The target is an acyltransferase from Protaetiibacter intestinalis. The site spans several strands and their neighbouring loops, where hydrophobic side chains lie among charged ones.

Target sequence: MRLSRSELRRLFRSKLDPLVIGRWSLKAWRMYALRHRCHLGPEVSIGPLSSLTFDDLYVGEGSTIGSECEIDAYSGIEIGSNATIGDRVRLLSRIDLDSTTTWASGIVIGDNAVVPDGSVILPGDRISGQPGKLSAP

The binder is a 119-residue nanobody that starts as: QVKLQESGGGLVQPGGSLRLSCASSVPLSEFLIMGWYRQAPGKQRELVAGISVGGRAFYADSVKGRFTISRDDAKNTVFLQMNSLTTEDTAVYYCNALKDIDYTLVHYWGQGTQVTVSS

Predicted starting complex, target first:
Amino acid sequence: MRLSRSELRRLFRSKLDPLVIGRWSLKAWRMYALRHRCHLGPEVSIGPLSSLTFDDLYVGEGSTIGSECEIDAYSGIEIGSNATIGDRVRLLSRIDLDSTTTWASGIVIGDNAVVPDGSVILPGDRISGQPGKLSAP
Amino acid sequence: QVKLQESGGGLVQPGGSLRLSCASSVPLSEFLIMGWYRQAPGKQRELVAGISVGGRAFYADSVKGRFTISRDDAKNTVFLQMNSLTTEDTAVYYCNALKDIDYTLVHYWGQGTQVTVSS
Repeated sequence: MRLSRSELRRLFRSKLDPLVIGRWSLKAWRMYALRHRCHLGPEVSIGPLSSLTFDDLYVGEGSTIGSECEIDAYSGIEIGSNATIGDRVRLLSRIDLDSTTTWASGIVIGDNAVVPDGSVILPGDRISGQPGKLSAP
Repeated sequence: QVKLQESGGGLVQPGGSLRLSCASSVPLSEFLIMGWYRQAPGKQRELVAGISVGGRAFYADSVKGRFTISRDDAKNTVFLQMNSLTTEDTAVYYCNALKDIDYTLVHYWGQGTQVTVSS
């Protein structure tokens, strides 16, 4: 079977053989699915058990996102290059304040930023790439 | 033992201004979001303005350009500057704080302060 790179991408998007799918690693499948939903630059990794709700996510080259993160990209999330997002981080571009009110605004995480484990990043937050601000000396 | 205490309400003529204050018994950095809600007689409580721990403010459409929310972390106090008031702004104004406790968002409420706009 001789297929171009674009034809292979089309095949994977429209119809997948269950036996072929069953032979891929969980990491390969997770990253494949994420790359079809949002923009992930080269050398980006996202840890296991992390979830993405909505698809307006951009992650620059070399950035890492840890395990068990919650990523809600309702209003857009932009992560720069070589950022380090820890484990159990919540990136919330929206918050339901009550049954009728949702606060939603984009999130920007700069190049080389470090977001510690367990952080909650809120709608409209902008995190600079100053490592000393996010880690203890 | 989070306690929120509002002040600064009162009677004002249309076109006037008021500044509401909300003093917190704990540092403001413990809250993800602080803000103001209001409830007019016979109506549901509605969001007026909020400010995140990072200082980013947001407003209901009905008050944009007239109201300004701010925070003073050194004084553990959040303010609402209300300008160009109309009779539609008459309500009880409540301070609210949102805290993340074990991945659950918990609201804390003040007792409210009355704002009355009438000629």

All structures and binding outcomes here are computed predictions, not measurements. Numbering runs sequentially along each chain rather than following an antibody scheme. Each mutant is compared with the parent sequence, the best design so far, and its mutations carry forward only if it comes out ahead.

## Mutant 1: glutamate at 52

With p.Ser52Glu in CDR2, predicted binding is much weaker. Ser52 rests against the target's Trp103, whereas the mutant cannot be placed reliably. A longer, charged side chain probably fits poorly beside that ring.

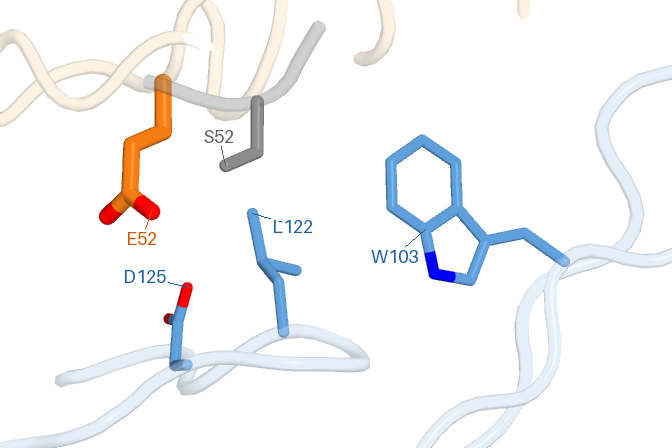
The p.Ser52Glu site, with the old side chain gray, the new one orange, and target Trp103, Leu122 and Asp125 blue. Only one of the repeated predictions is pictured each time, with dashes for its possible hydrogen bonds; only those that persist from model to model count as bonds in the text.

## Mutant 2: glycine at 56, tryptophan at 105

The pair p.Arg56Gly + p.Leu105Trp leaves predicted affinity about level. In CDR2, Arg56's hydrogen bond to the target's Gly124 backbone gives way to one from the glycine backbone to target Asp125. In CDR3, tryptophan leans on target Ile95, which leucine only grazes. Binder Ile33 and Ser52 also gain contacts, without net benefit.

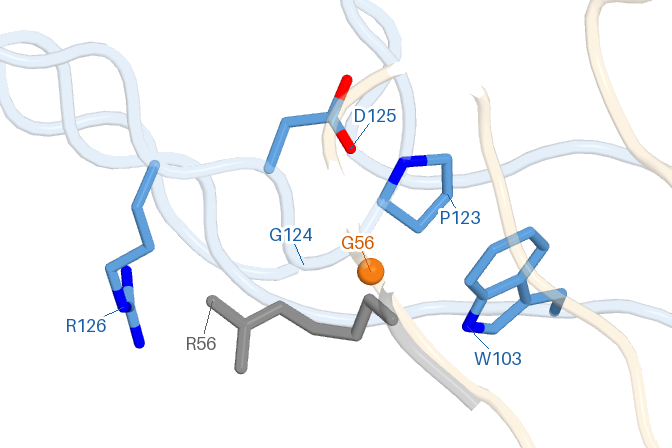
The p.Arg56Gly site with target Gly124, Asp125 and Arg126.

## Mutant 3: isoleucine at 58

In CDR2, p.Phe58Ile roughly ties with the parent sequence in the prediction. Phenylalanine touches target Leu97 and Trp103, while isoleucine keeps only Trp103. Binder Arg56 now meets that ring too, perhaps compensating.

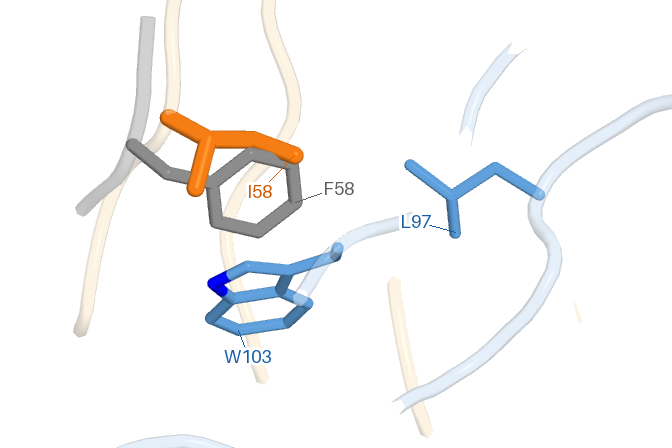
The p.Phe58Ile site with target Leu97 and Trp103.

## Mutant 4: tyrosine at 56, asparagine at 107

Together, p.Arg56Tyr + p.His107Asn are predicted to diminish binding. Binder Arg56 and CDR3's His107 hydrogen-bond to the target backbone at Gly124 and Leu97, respectively, and the mutant has no dependable docking position. Losing either bond could explain this.

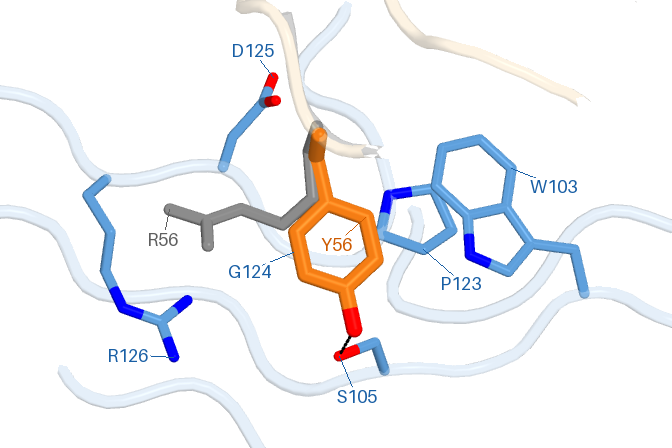
The p.Arg56Tyr site with target Trp103, Gly124 and Arg126.

## Mutant 5: threonine at 52

Predicted binding holds steady with p.Ser52Thr. The side chain's contact shifts from target Trp103 to Leu122. Threonine is small and uncharged like serine, which may be why it is tolerated where glutamate is not.

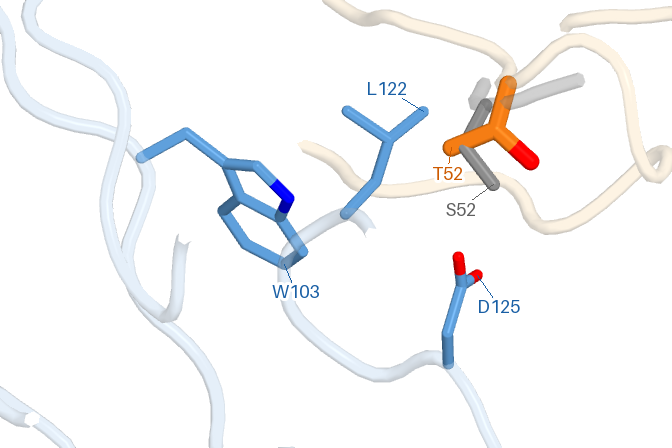
The p.Ser52Thr site with target Trp103, Leu122 and Asp125.

## Mutant 6: methionine at 100

The CDR3 mutation p.Asp100Met makes little difference to predicted affinity. A salt bridge to target Arg90 becomes packing against the same residue. In the binder's framework, Tyr37 gains a hydrogen bond to target Asp98, while Leu47 loses touch with target Leu97. The salt bridge appears replaceable.

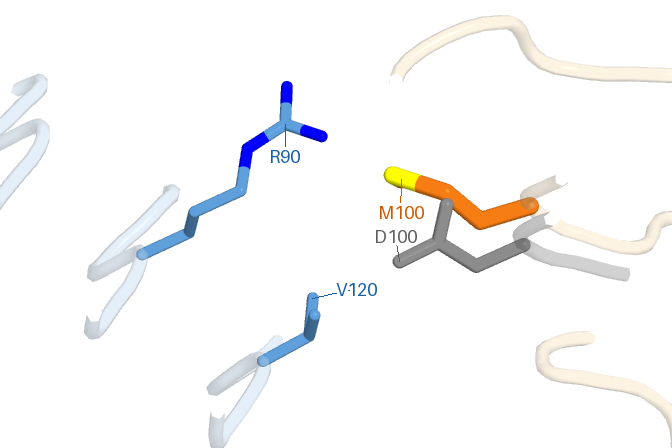
The p.Asp100Met site with target Arg90 and Val120.

## Mutant 7: arginine at 52, phenylalanine at 98

The mutant p.Ser52Arg + p.Leu98Phe comes out far behind in the prediction. Beforehand, Ser52 meets target Trp103 and CDR3's Leu98 just brushes target Ile95; afterwards, no convincing complex emerges. Crowding at 52 would echo the glutamate result, though the phenylalanine may also be responsible.

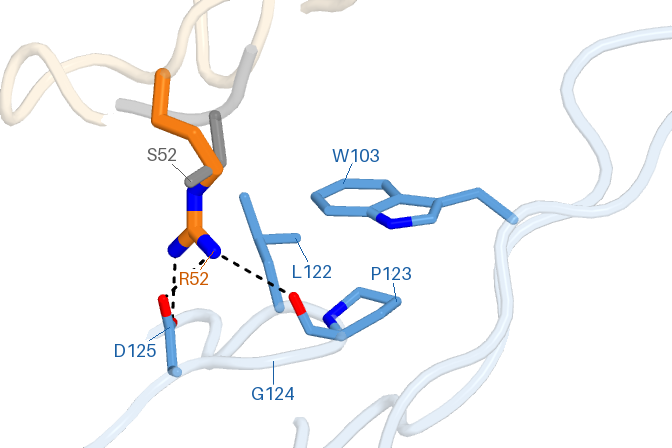
The p.Ser52Arg site with target Trp103, Leu122 and Asp125.

## Mutant 8: valine at 33

With p.Ile33Val in CDR1, predicted binding is essentially unchanged. Both branched, hydrophobic side chains reach target Trp103, so isoleucine's extra carbon seems dispensable.

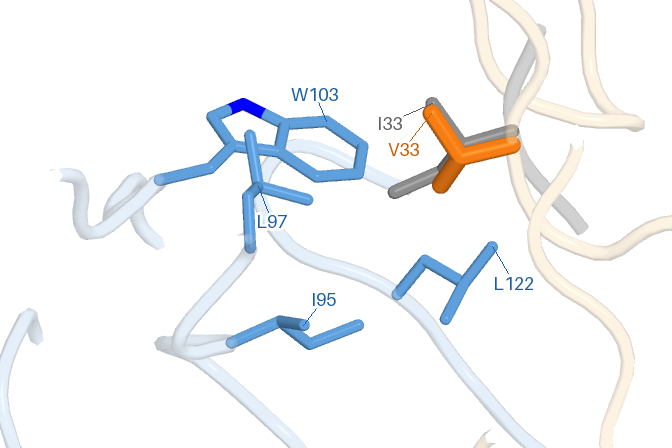
The p.Ile33Val site with target Ile95, Leu97 and Trp103.

## Mutant 9: aspartate at 32

Predicted affinity is far lower with p.Leu32Asp. This CDR1 leucine nestles against target Val120 and Leu122, and the mutant's placement becomes uncertain. The likely cost is burying a carboxylate against side chains that cannot replace the water it gives up.

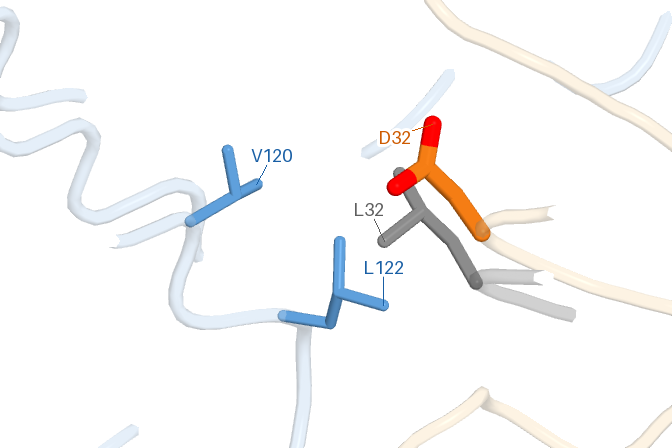
The p.Leu32Asp site with target Val120 and Leu122.

## Mutant 10: phenylalanine at 105

The mutation p.Leu105Phe is predicted to boost binding and joins the parent sequence. Where leucine scarcely reaches target Ile95, phenylalanine lies against it, plausibly covering more hydrophobic surface. Tryptophan makes that contact in mutant 2 without a gain, so either its bulk or the accompanying glycine may offset the benefit.

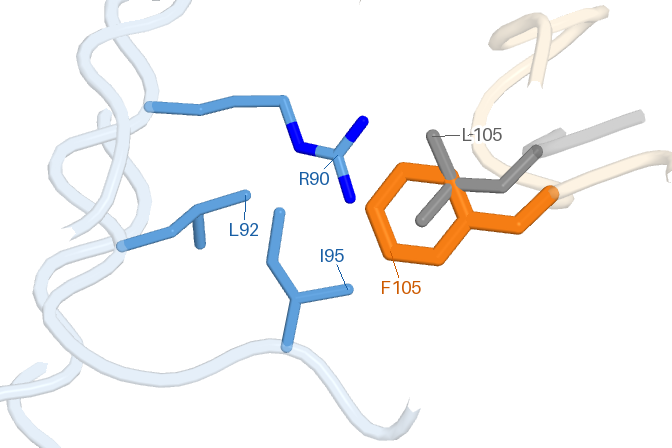
The p.Leu105Phe site with target Arg90, Leu92 and Ile95.

## Mutant 11: valine at 33, aspartate at 58

For p.Ile33Val + p.Phe58Asp, predicted binding is much weaker. Both original residues touch target Trp103, with Phe58 also covering target Leu97, but the mutant finds no trustworthy arrangement. Since valine alone is tolerated in the earlier parent sequence, suspicion falls on aspartate's charge facing this hydrophobic patch.

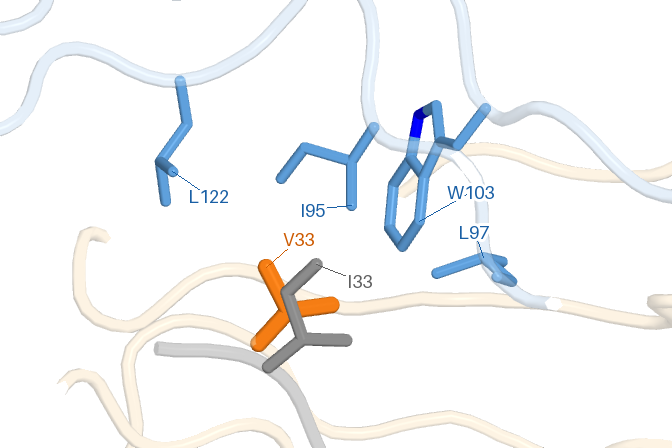
The p.Ile33Val site with target Leu97, Trp103 and Leu122.

## Mutant 12: asparagine at 56, arginine at 103

The pair p.Arg56Asn + p.Tyr103Arg comes out ahead in the prediction, and both mutations are kept. Like the arginine it replaces, Asn56 touches target Trp103 and bonds to the Gly124 backbone, and it adds a hydrogen bond to target Asp125. In CDR3, binder position 103 trades packing against target Arg90 for a hydrogen bond to the target's Glu68 backbone, despite the nearby positive charge of target Arg88. Either new bond could help; their effects cannot be separated.

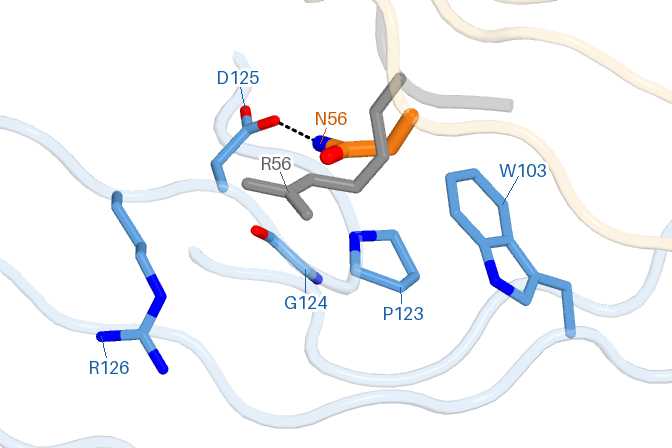
The p.Arg56Asn site with target Trp103, Gly124 and Asp125.

## Mutant 13: isoleucine at 57

Predicted affinity stays about the same with p.Ala57Ile. Neither residue at this CDR2 position engages the target consistently. Binder Leu47 loses its contact with target Thr101, at no evident cost.

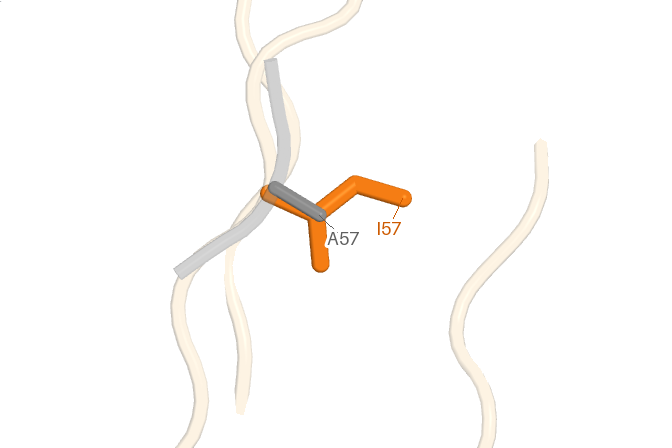
The p.Ala57Ile site, with no target residue close enough to draw.

## Mutant 14: alanine at 33

With p.Ile33Ala, predicted affinity is lower. Alanine still touches target Trp103, but binder Asn56 no longer does, and binder Arg103 swaps its bond to target Glu68 for a salt bridge with Glu70. Unlike valine, alanine may be too small to support the surrounding packing.

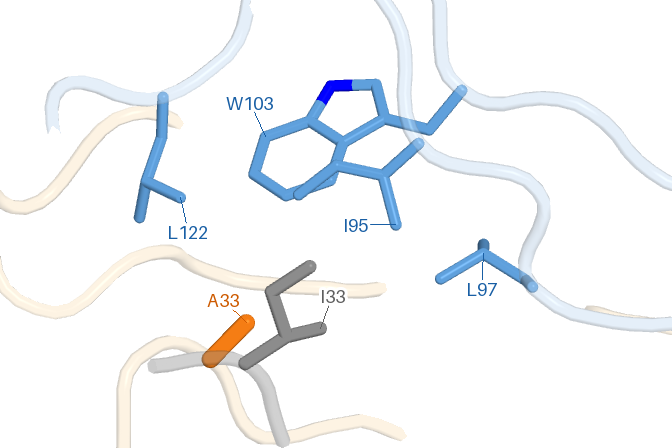
The p.Ile33Ala site with target Ile95, Leu97 and Trp103.

## Mutant 15: arginine at 55

Predicted binding is stronger with p.Gly55Arg in CDR2, which enters the parent sequence. Neither glycine nor arginine makes a lasting contact with the target, so the contacts do not explain the gain.

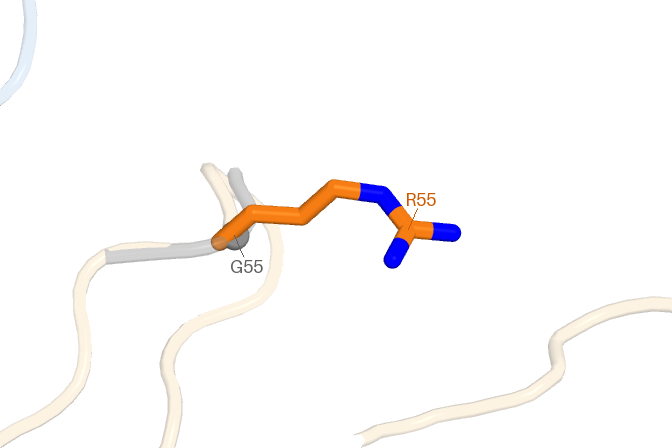
The p.Gly55Arg site, with no target residue near enough to show.

## Mutant 16: arginine at 104

The CDR3 mutation p.Thr104Arg comes out about even in the prediction and is not kept. Neither side chain has a consistent partner on the target.

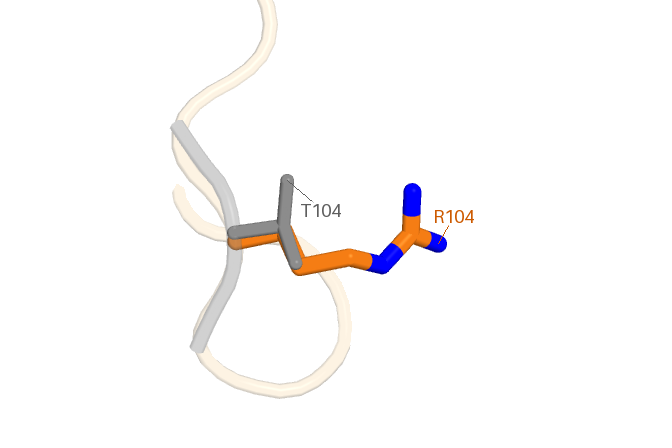
The p.Thr104Arg site, with no target residue within drawing range.

## The resulting design

The best design carries p.Gly55Arg + p.Arg56Asn + p.Tyr103Arg + p.Leu105Phe. It comes out far ahead of the start in the prediction, although confidence in its modelled interface is moderate.

Final sequence: QVKLQESGGGLVQPGGSLRLSCASSVPLSEFLIMGWYRQAPGKQRELVAGISVGRNAFYADSVKGRFTISRDDAKNTVFLQMNSLTTEDTAVYYCNALKDIDRTFVHYWGQGTQVTVSS

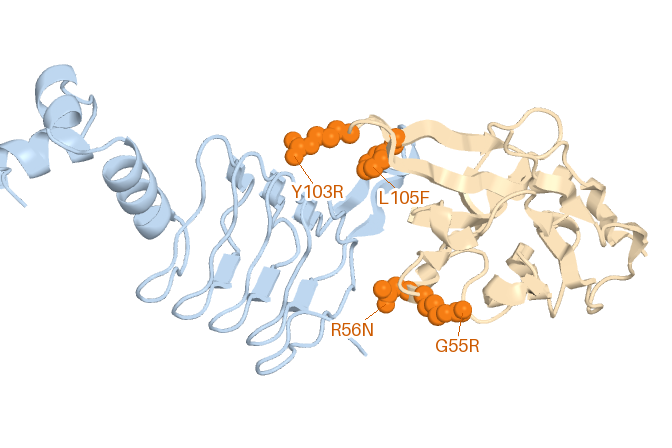
The whole final complex, with the target pale blue, the binder pale orange and side chains that differ from the start as orange spheres.

## What this target wants

The predictions favor a hydrophobic centre. Binder Leu32 covers target Val120 and Leu122, binder Ile33 and Phe58 meet target Trp103, and binder Phe105 lies on target Ile95 and Arg90. Valine at 33 or isoleucine at 58 is tolerated, while 52 suits a small, neutral serine or threonine.

Around that centre, the favored design makes polar contacts: Asn56 to target Gly124 and Asp125, Arg103 and His107 to the target backbone, and Tyr37 to target Asp98. Binder position 100 accepts aspartate or methionine, and arginine is favored at 55 for reasons that remain unclear.

The predictions argue against aspartate at 32, glutamate at 52 and alanine at 33. On the less direct evidence of paired mutations, they also discourage aspartate at 58, Arg52 with Phe98, and Tyr56 with Asn107.